# Substitutions in a nanobody against a GyrI-like domain protein

The starting design is a 119-residue nanobody that sits across helices and neighboring loops of its target, a GyrI-like domain-containing protein from Bacillota. All structures and outcomes here are computed, and binding has not been measured.

Target: MADKSKHVEGELNKDNLAYTIMIRQPEFVTNHFFNEIIEAVKNKKPHELLNRVKFQVIKEGKCVQMLHVGSYDNEPASFNKIHNYCKENNLTRLSKKHREIYISDFRKTEPNKLKTVLRIKVK

Starting design: QVQLVESGGGLVQAGGSLRLSCAASGSISGNYDMGWYRQAPGKQRELVAAIMFTGFTIYADSVKGRFTISRDNAKNTVYLQMNSLKPGDTAVYYCNLDRVGRRSGGDYWGQGTQVTVSS

Predicted complex (target, then binder):
Amino acid sequence: MADKSKHVEGELNKDNLAYTIMIRQPEFVTNHFFNEIIEAVKNKKPHELLNRVKFQVIKEGKCVQMLHVGSYDNEPASFNKIHNYCKENNLTRLSKKHREIYISDFRKTEPNKLKTVLRIKVK
Amino acid sequence: QVQLVESGGGLVQAGGSLRLSCAASGSISGNYDMGWYRQAPGKQRELVAAIMFTGFTIYADSVKGRFTISRDNAKNTVYLQMNSLKPGDTAVYYCNLDRVGRRSGGDYWGQGTQVTVSS
């Protein structure tokens, strides 16, 4: 299912070490509102990394996803299930990238009880 | 901690074939994906093909049906068979290895091998 919600993201890695941290935003957040807040924060507490914070609407199109229950280190088993599903349904994975949606707070949840949605784009 | 060595590039006439190889060595453990990217002068690096740790393959639309990616896990080597080459396939081809999992230890790249397709 496509995710069209608004997101704020910070890019914390080099191009060859690729993940982007994103926080979903409520509908009232606009580009204008975001820019006002960023400028206020820059004036109040300047930091070079603020230039890397972006606000954008993301449309993912057709996706395959599943709920991964358990520690993050066991995610490869869930990706194996996702890939098998794609094979069985003649779906083509579009890239090496995936999205993780963290449902549990890792600070409050035992590793074997963590819940994470794993999502890849397909066609 | 991982070294990638590409081979098999060169000059070939349009319609011809080349087979690229990329051998990985060093501290290789766990699940990893491998793939090939290419970059032509003045262009951004683009994914050509990838083979995931599960065996699942990904191809760019521009190479589907002409290129085939495969891997030999015993040799930690990935191959790209490139058939029906076109002048537009001219680029430096880079091998890539990604460890799978949260907080993977990094993205590794080879130095690249030149593929030139003449008309």

Numbering is sequential along each chain, not by an antibody scheme. In the binder's CDR2, Phe53, Thr54 and Phe56 lie along the target's helical stretch from Pro76 to Lys87. Binder Tyr37, Ala50, Met52 and Ile58 surround target Lys96, which forms a hydrogen bond with binder Asn96 and a salt bridge with binder Asp98. From CDR3, Arg102 reaches target Tyr72, Glu100 and Tyr102. Each mutant is compared with the parent sequence, meaning the best design up to that point.

1. With serine in place of Thr54 and leucine in place of Phe56, predicted affinity rises. Serine keeps the hydrogen bond to target His83 and leaves target Asn80 to binder Phe53. Leucine stays against target His83 and Arg93 but no longer reaches Cys86 or Lys87. These contacts do not clearly explain the gain. Both substitutions enter the parent sequence.

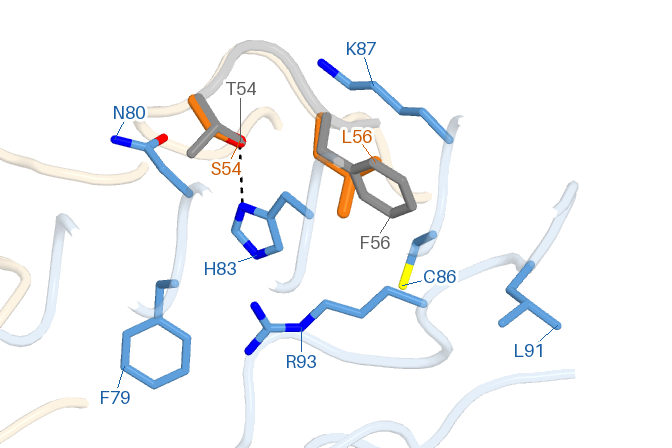
Serine in place of Thr54 and leucine in place of Phe56, with old side chains gray, new ones orange, and target residues such as His83 and Arg93 blue. Here and below, any dashes link polar atoms that lie close in one sampled model; the text goes by what most predictions agree on, which may be fewer bonds.

2. Tyrosine in place of Leu56, together with alanine in place of Gly105, is computed to be favorable. The ring recovers target Cys86 and Lys87, and the tyrosine hydrogen-bonds to the backbone of target Leu91 and Arg93. Alanine only grazes target Asn16, so tyrosine is the likelier contributor, although it is not tested alone. Both are carried forward.

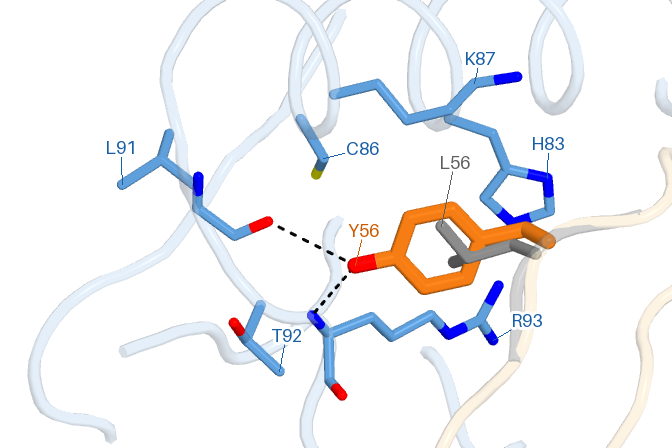
Tyrosine in place of Leu56, with target His83, Cys86, Lys87, Leu91 and Arg93.

3. This mutant has phenylalanine in place of Tyr56 and alanine in place of Gly101, and its predicted affinity falls. Phenylalanine keeps the ring contacts but has no hydroxyl to bond with the target backbone, a plausible cost. Position 101 also loses its faint contact with target Asp73, and the binder moves. Neither substitution is kept.

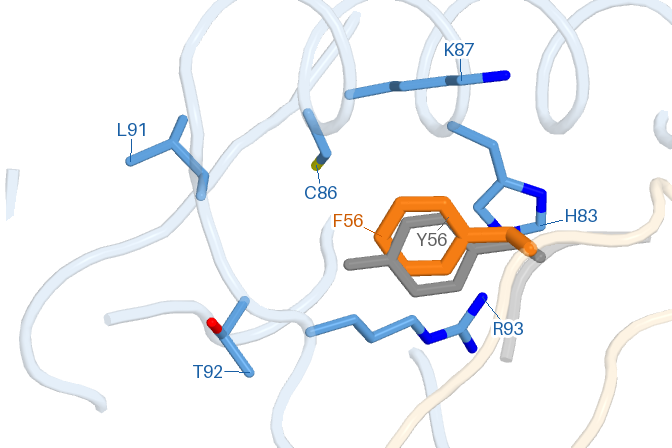
Phenylalanine in place of Tyr56, with target His83, Leu91 and Arg93.

4. Glycine in place of Ser54 and leucine in place of Tyr56 lower predicted affinity sharply. The hydrogen bonds to target His83, Leu91 and Arg93 all disappear, which probably loosens CDR2. As the binder resettles, its Tyr37 and Met52 leave target Lys96, while its Arg103 gains a salt bridge to target Asp73. The parent sequence stands.

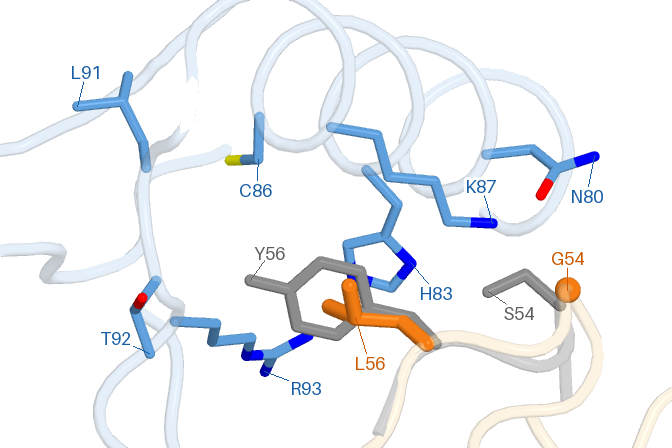
Glycine in place of Ser54 and leucine in place of Tyr56, with target Asn80, His83, Lys87 and Arg93.

5. Leucine in place of Ile58 and tyrosine in place of Gly101 leave predicted affinity about level. Leucine retains target Arg93 and Ser95 and adds Lys96, while the new ring meets target Phe79. The binder shifts and its Tyr37 loses target Lys96, so gains and losses may cancel. The pair is not adopted.

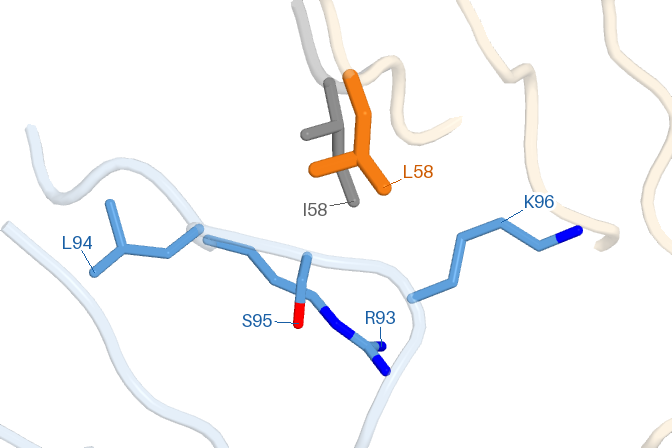
Leucine in place of Ile58, with target Arg93 through Lys96.

6. With isoleucine in place of Gly101, proline in place of Gly106 and serine in place of Asp107, predicted affinity rises. Isoleucine rests against target Asp73 and Pro76, where glycine offers almost nothing. Proline trades a backbone hydrogen bond for close contact with target Asn16 and may stiffen CDR3, while position 107 keeps its own backbone bond to that residue. Binder Arg103 also gains target Tyr72 and a salt bridge to Glu75. All three join the parent sequence, with their separate contributions unknown.

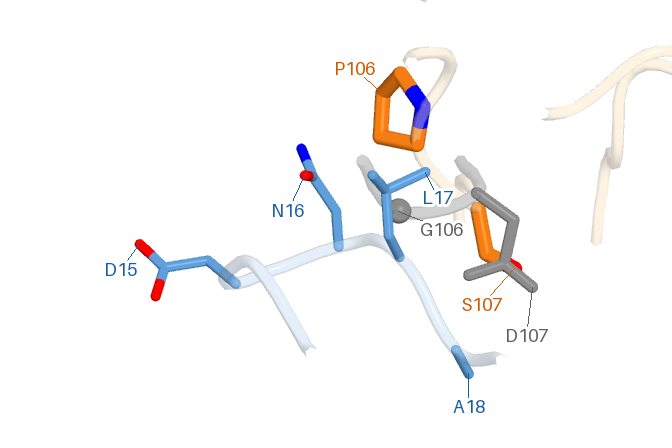
Proline in place of Gly106 and serine in place of Asp107, with target Asp15 through Ala18.

7. Arginine in place of Tyr56, glycine in place of Asn96 and alanine in place of Pro106 are computed to be strongly unfavorable. The mutant cannot be placed reliably, so only the old contacts offer clues. It gives up the tyrosine's backbone bonds and the side chain that bonds to target Lys96, and arginine would bring positive charge near target Lys87 and Arg93. It is discarded.

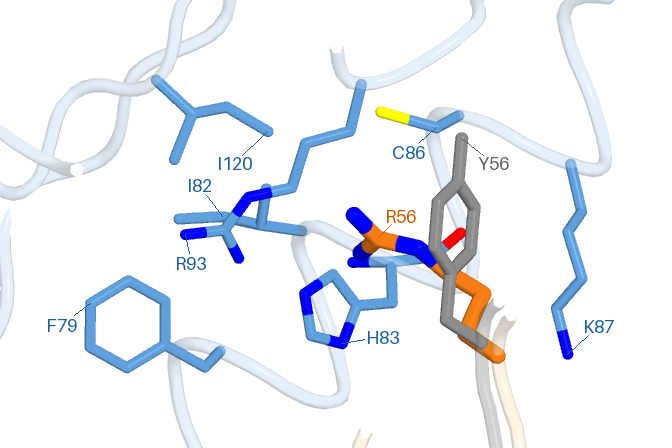
Arginine in place of Tyr56, laid onto the parent's pose, with target His83, Lys87 and Arg93.

8. Valine in place of Phe53 lowers predicted affinity. The phenyl ring covers target Pro76, Phe79 and Asn80, whereas valine makes no lasting contact and seems too short to reach the helix. The salt bridge from binder Arg103 to target Glu75 is also lost. Phe53 stays.

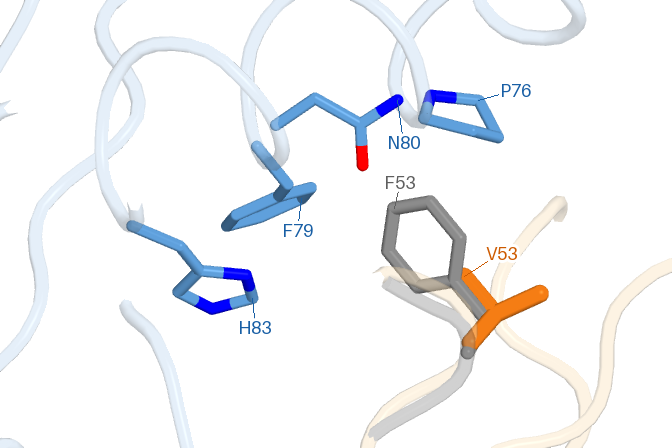
Valine in place of Phe53, with target Pro76, Phe79 and Asn80.

9. For proline in place of Arg103, glycine in place of Ser104 and aspartate in place of Ser107, predicted affinity falls steeply. Proline gives up target Tyr72 and the Glu75 salt bridge, position 107 loses its backbone bond to target Asn16, and position 104 remains peripheral. Binder Ile101 also leaves target Asp73 and Pro76. Binder Arg102 picks up target Glu100 and Tyr102, apparently without making up for the rest of the loop. The parent sequence is unchanged.

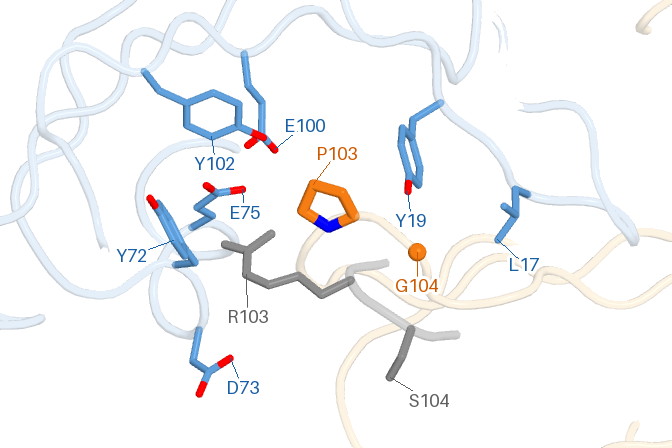
Proline in place of Arg103 and glycine in place of Ser104, with target Tyr19, Tyr72 and Glu75.

10. A mutant with methionine in place of Asn31, glutamine in place of Tyr56 and phenylalanine in place of Arg103 is computed to be highly unfavorable. No trustworthy arrangement of the complex emerges. In the parent, these positions meet target Pro76, the His83 region and Glu75 respectively, so disturbing them together may leave too little to orient the binder. None is retained.

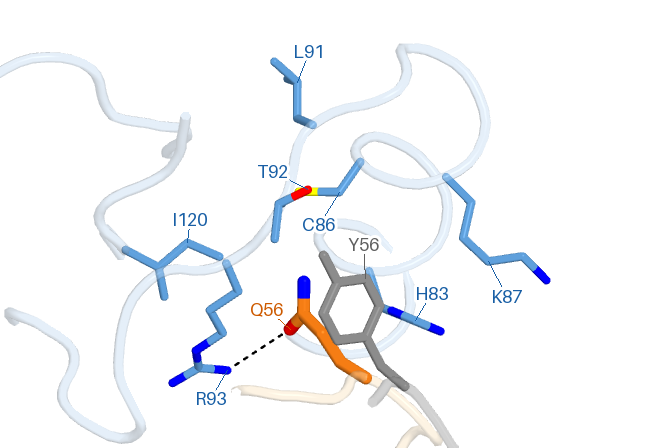
Glutamine in place of Tyr56, with target His83, Cys86, Lys87 and Arg93.

11. Tyrosine in place of Phe53 and leucine in place of Ala105 bring a large fall in predicted affinity. Position 53 loses its hold on target Pro76, Phe79 and Asn80, perhaps because a hydroxyl suits this largely nonpolar patch poorly. Leucine merely brushes target Asn16 and Leu17. The binder is displaced and its Ile101 disengages. Either substitution could be responsible, and both are dropped.

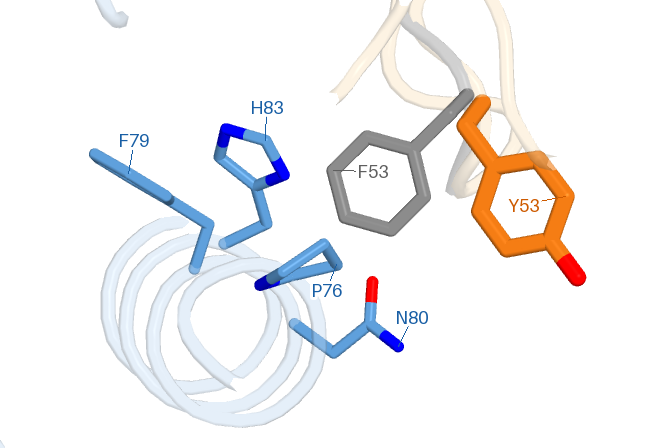
Tyrosine in place of Phe53, with target Pro76, Phe79 and Asn80.

12. With threonine in place of Ser54, phenylalanine in place of Tyr56 and glycine in place of Pro106, predicted affinity falls far below the parent's. Threonine still bonds to target His83, but phenylalanine cannot bond to the backbone of target Leu91 and Arg93, and glycine lets go of target Asn16. Weaker anchoring of both loops is a reasonable reading. The parent sequence is kept.

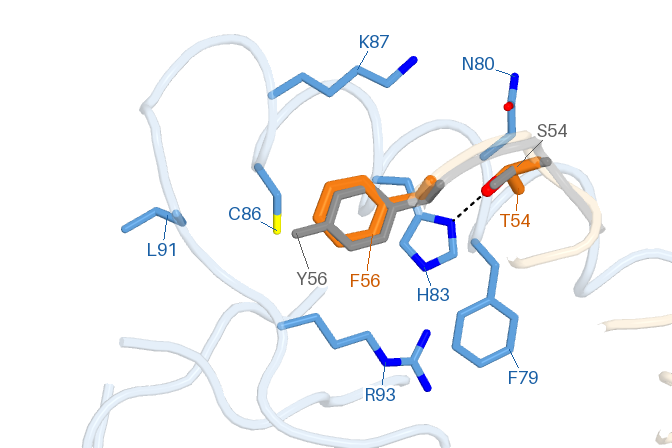
Threonine in place of Ser54 and phenylalanine in place of Tyr56, with target Asn80, His83, Leu91 and Arg93.

13. Aspartate in place of Asn31 is computed to be roughly neutral. Both side chains lean on target Pro76 from CDR1, suggesting that their similar shape matters more here than their charge. Asn31 remains.

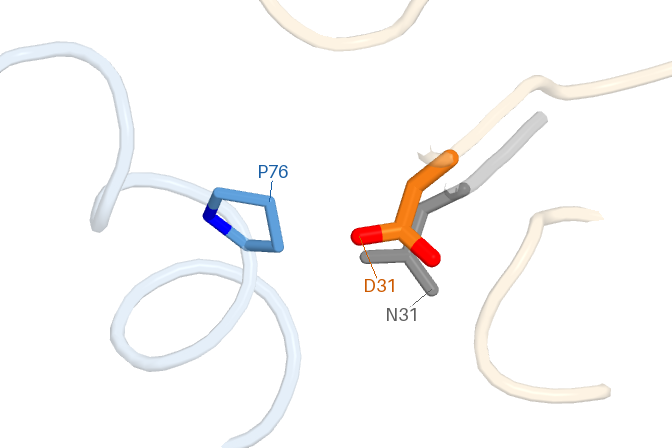
Aspartate in place of Asn31, with target Pro76.

14. Glutamine in place of Tyr56 and valine in place of Arg103 greatly reduce predicted affinity. Glutamine touches target His83 and hydrogen-bonds to Arg93, but misses Cys86, Lys87 and Leu91. Valine, short and uncharged, loses target Tyr72 and Glu75 and only skims Tyr19. The binder sits differently, with its Asn31 off target Pro76. Both substitutions may contribute, and neither is carried forward.

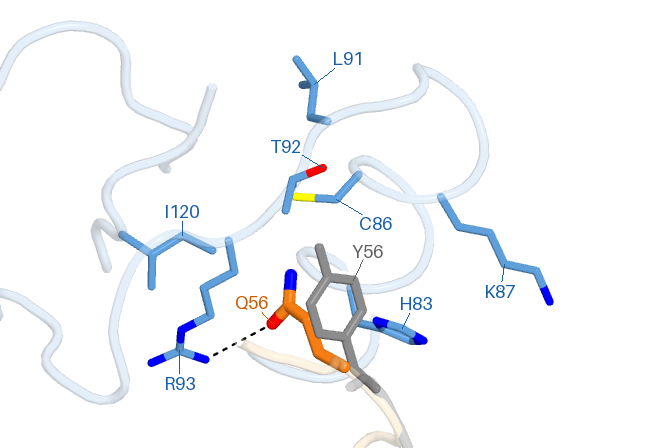
Glutamine in place of Tyr56, with target His83, Leu91 and Arg93.

15. The combination of glutamine in place of Ile58 and tryptophan in place of Asp98 is computed to be very unfavorable. The modelled complex is too uncertain for new contacts to be read. Tryptophan removes the charge that pairs with target Lys96 and may crowd it, while glutamine replaces a nonpolar contact with target Arg93 and Ser95. The mutant is set aside.

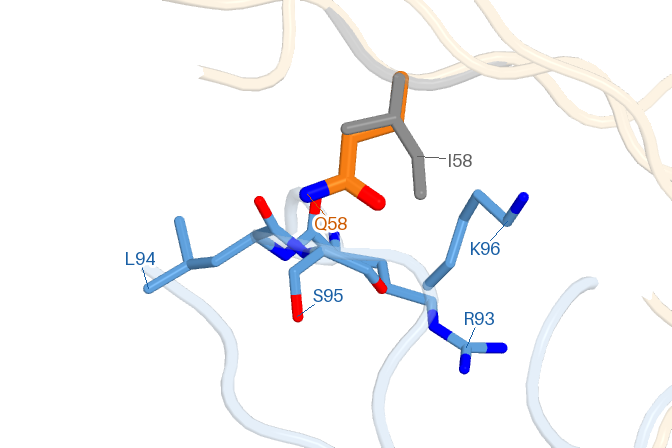
Glutamine in place of Ile58, laid onto the parent's pose, with target Arg93 through Lys96.

16. With serine in place of Pro106, predicted affinity falls. The contact with target Asn16 goes and the binder shifts, taking its Ile101 off target Asp73 and Pro76 and its Arg103 away from target Glu75. Such distant effects from one substitution suggest that proline's rigid ring helps shape CDR3. Pro106 is retained.

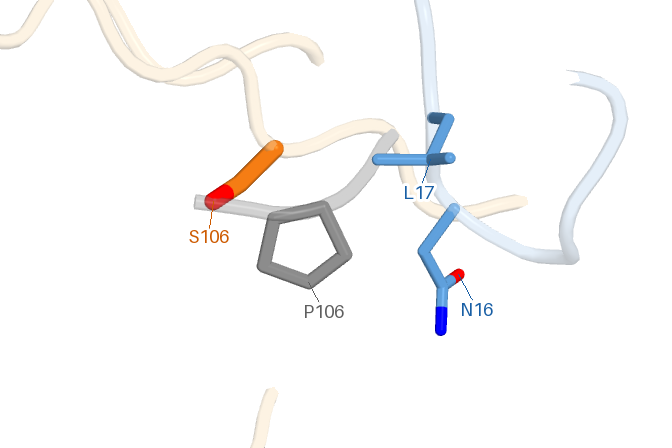
Serine in place of Pro106, with target Asn16 and Leu17.

17. With glycine in place of Ser104, predicted affinity rises. A glancing contact moves from target Leu17 to Tyr19. Binder Arg102 gains target Ala18 but nears the like charges of target Arg93 and Lys96, and binder Asp98, Ile101 and Pro106 lose some contact. The contacts do not explain the gain, though glycine may ease a turn in the loop. The result suggests that mutant 9 suffers from its other substitutions. Gly104 is carried forward.

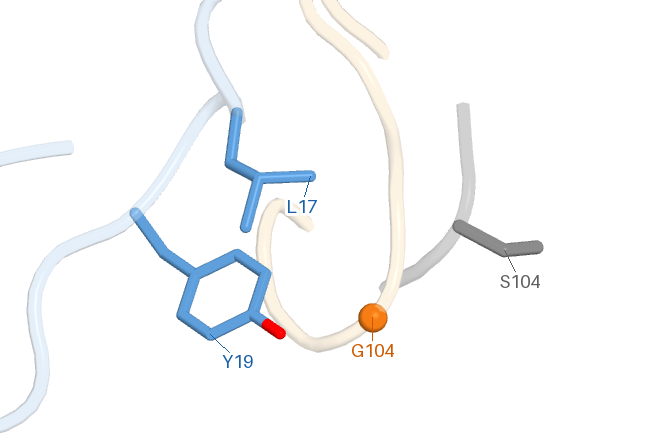
Glycine in place of Ser104, with target Leu17 and Tyr19.

Mutant 17 is the best design overall, with a confidently modelled interface and predicted affinity far above that of the starting design. It differs from the start by Ser54, Tyr56, Ile101, Gly104, Ala105, Pro106 and Ser107.

Final design: QVQLVESGGGLVQAGGSLRLSCAASGSISGNYDMGWYRQAPGKQRELVAAIMFSGYTIYADSVKGRFTISRDNAKNTVYLQMNSLKPGDTAVYYCNLDRVIRRGAPSYWGQGTQVTVSS

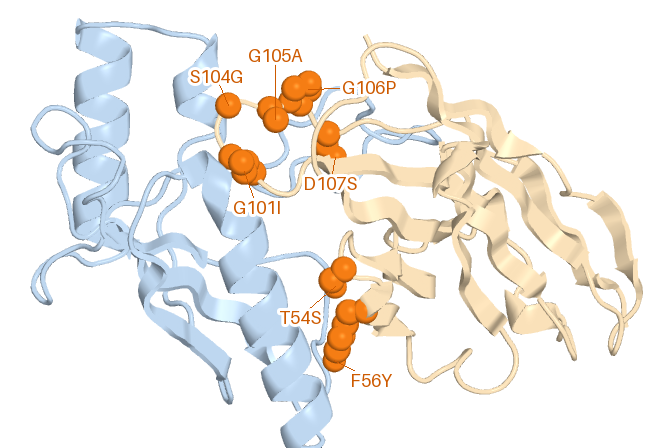
The final complex, with the target pale blue, the binder pale orange and the side chains that differ from the start as orange spheres.

Against this target, the predictions favor two distinct aromatic residues in CDR2: phenylalanine at 53 over target Pro76 and Phe79, and tyrosine at 56, whose ring lies along the helix while its hydroxyl reaches the backbone of target Leu91 and Arg93. Between them, a small hydroxyl side chain at 54 bonds to target His83. Target Lys96 sits against binder Ala50 and Met52, with binder Asn96 and Asp98 as polar partners, though none of these is tested alone.

In CDR3, the predictions favor glycine at 104 and proline at 106, each supported by a single substitution. Combined substitutions also point to isoleucine at 101 and arginine at 103, which in the final design meets target Tyr72, Glu100 and Tyr102. The loop's backbone at 105 and 107 bonds to target Ala18 and Asn16. The computed results argue against shortening Phe53, replacing Tyr56 or Arg103, making position 106 flexible, or removing the polar partners of target Lys96.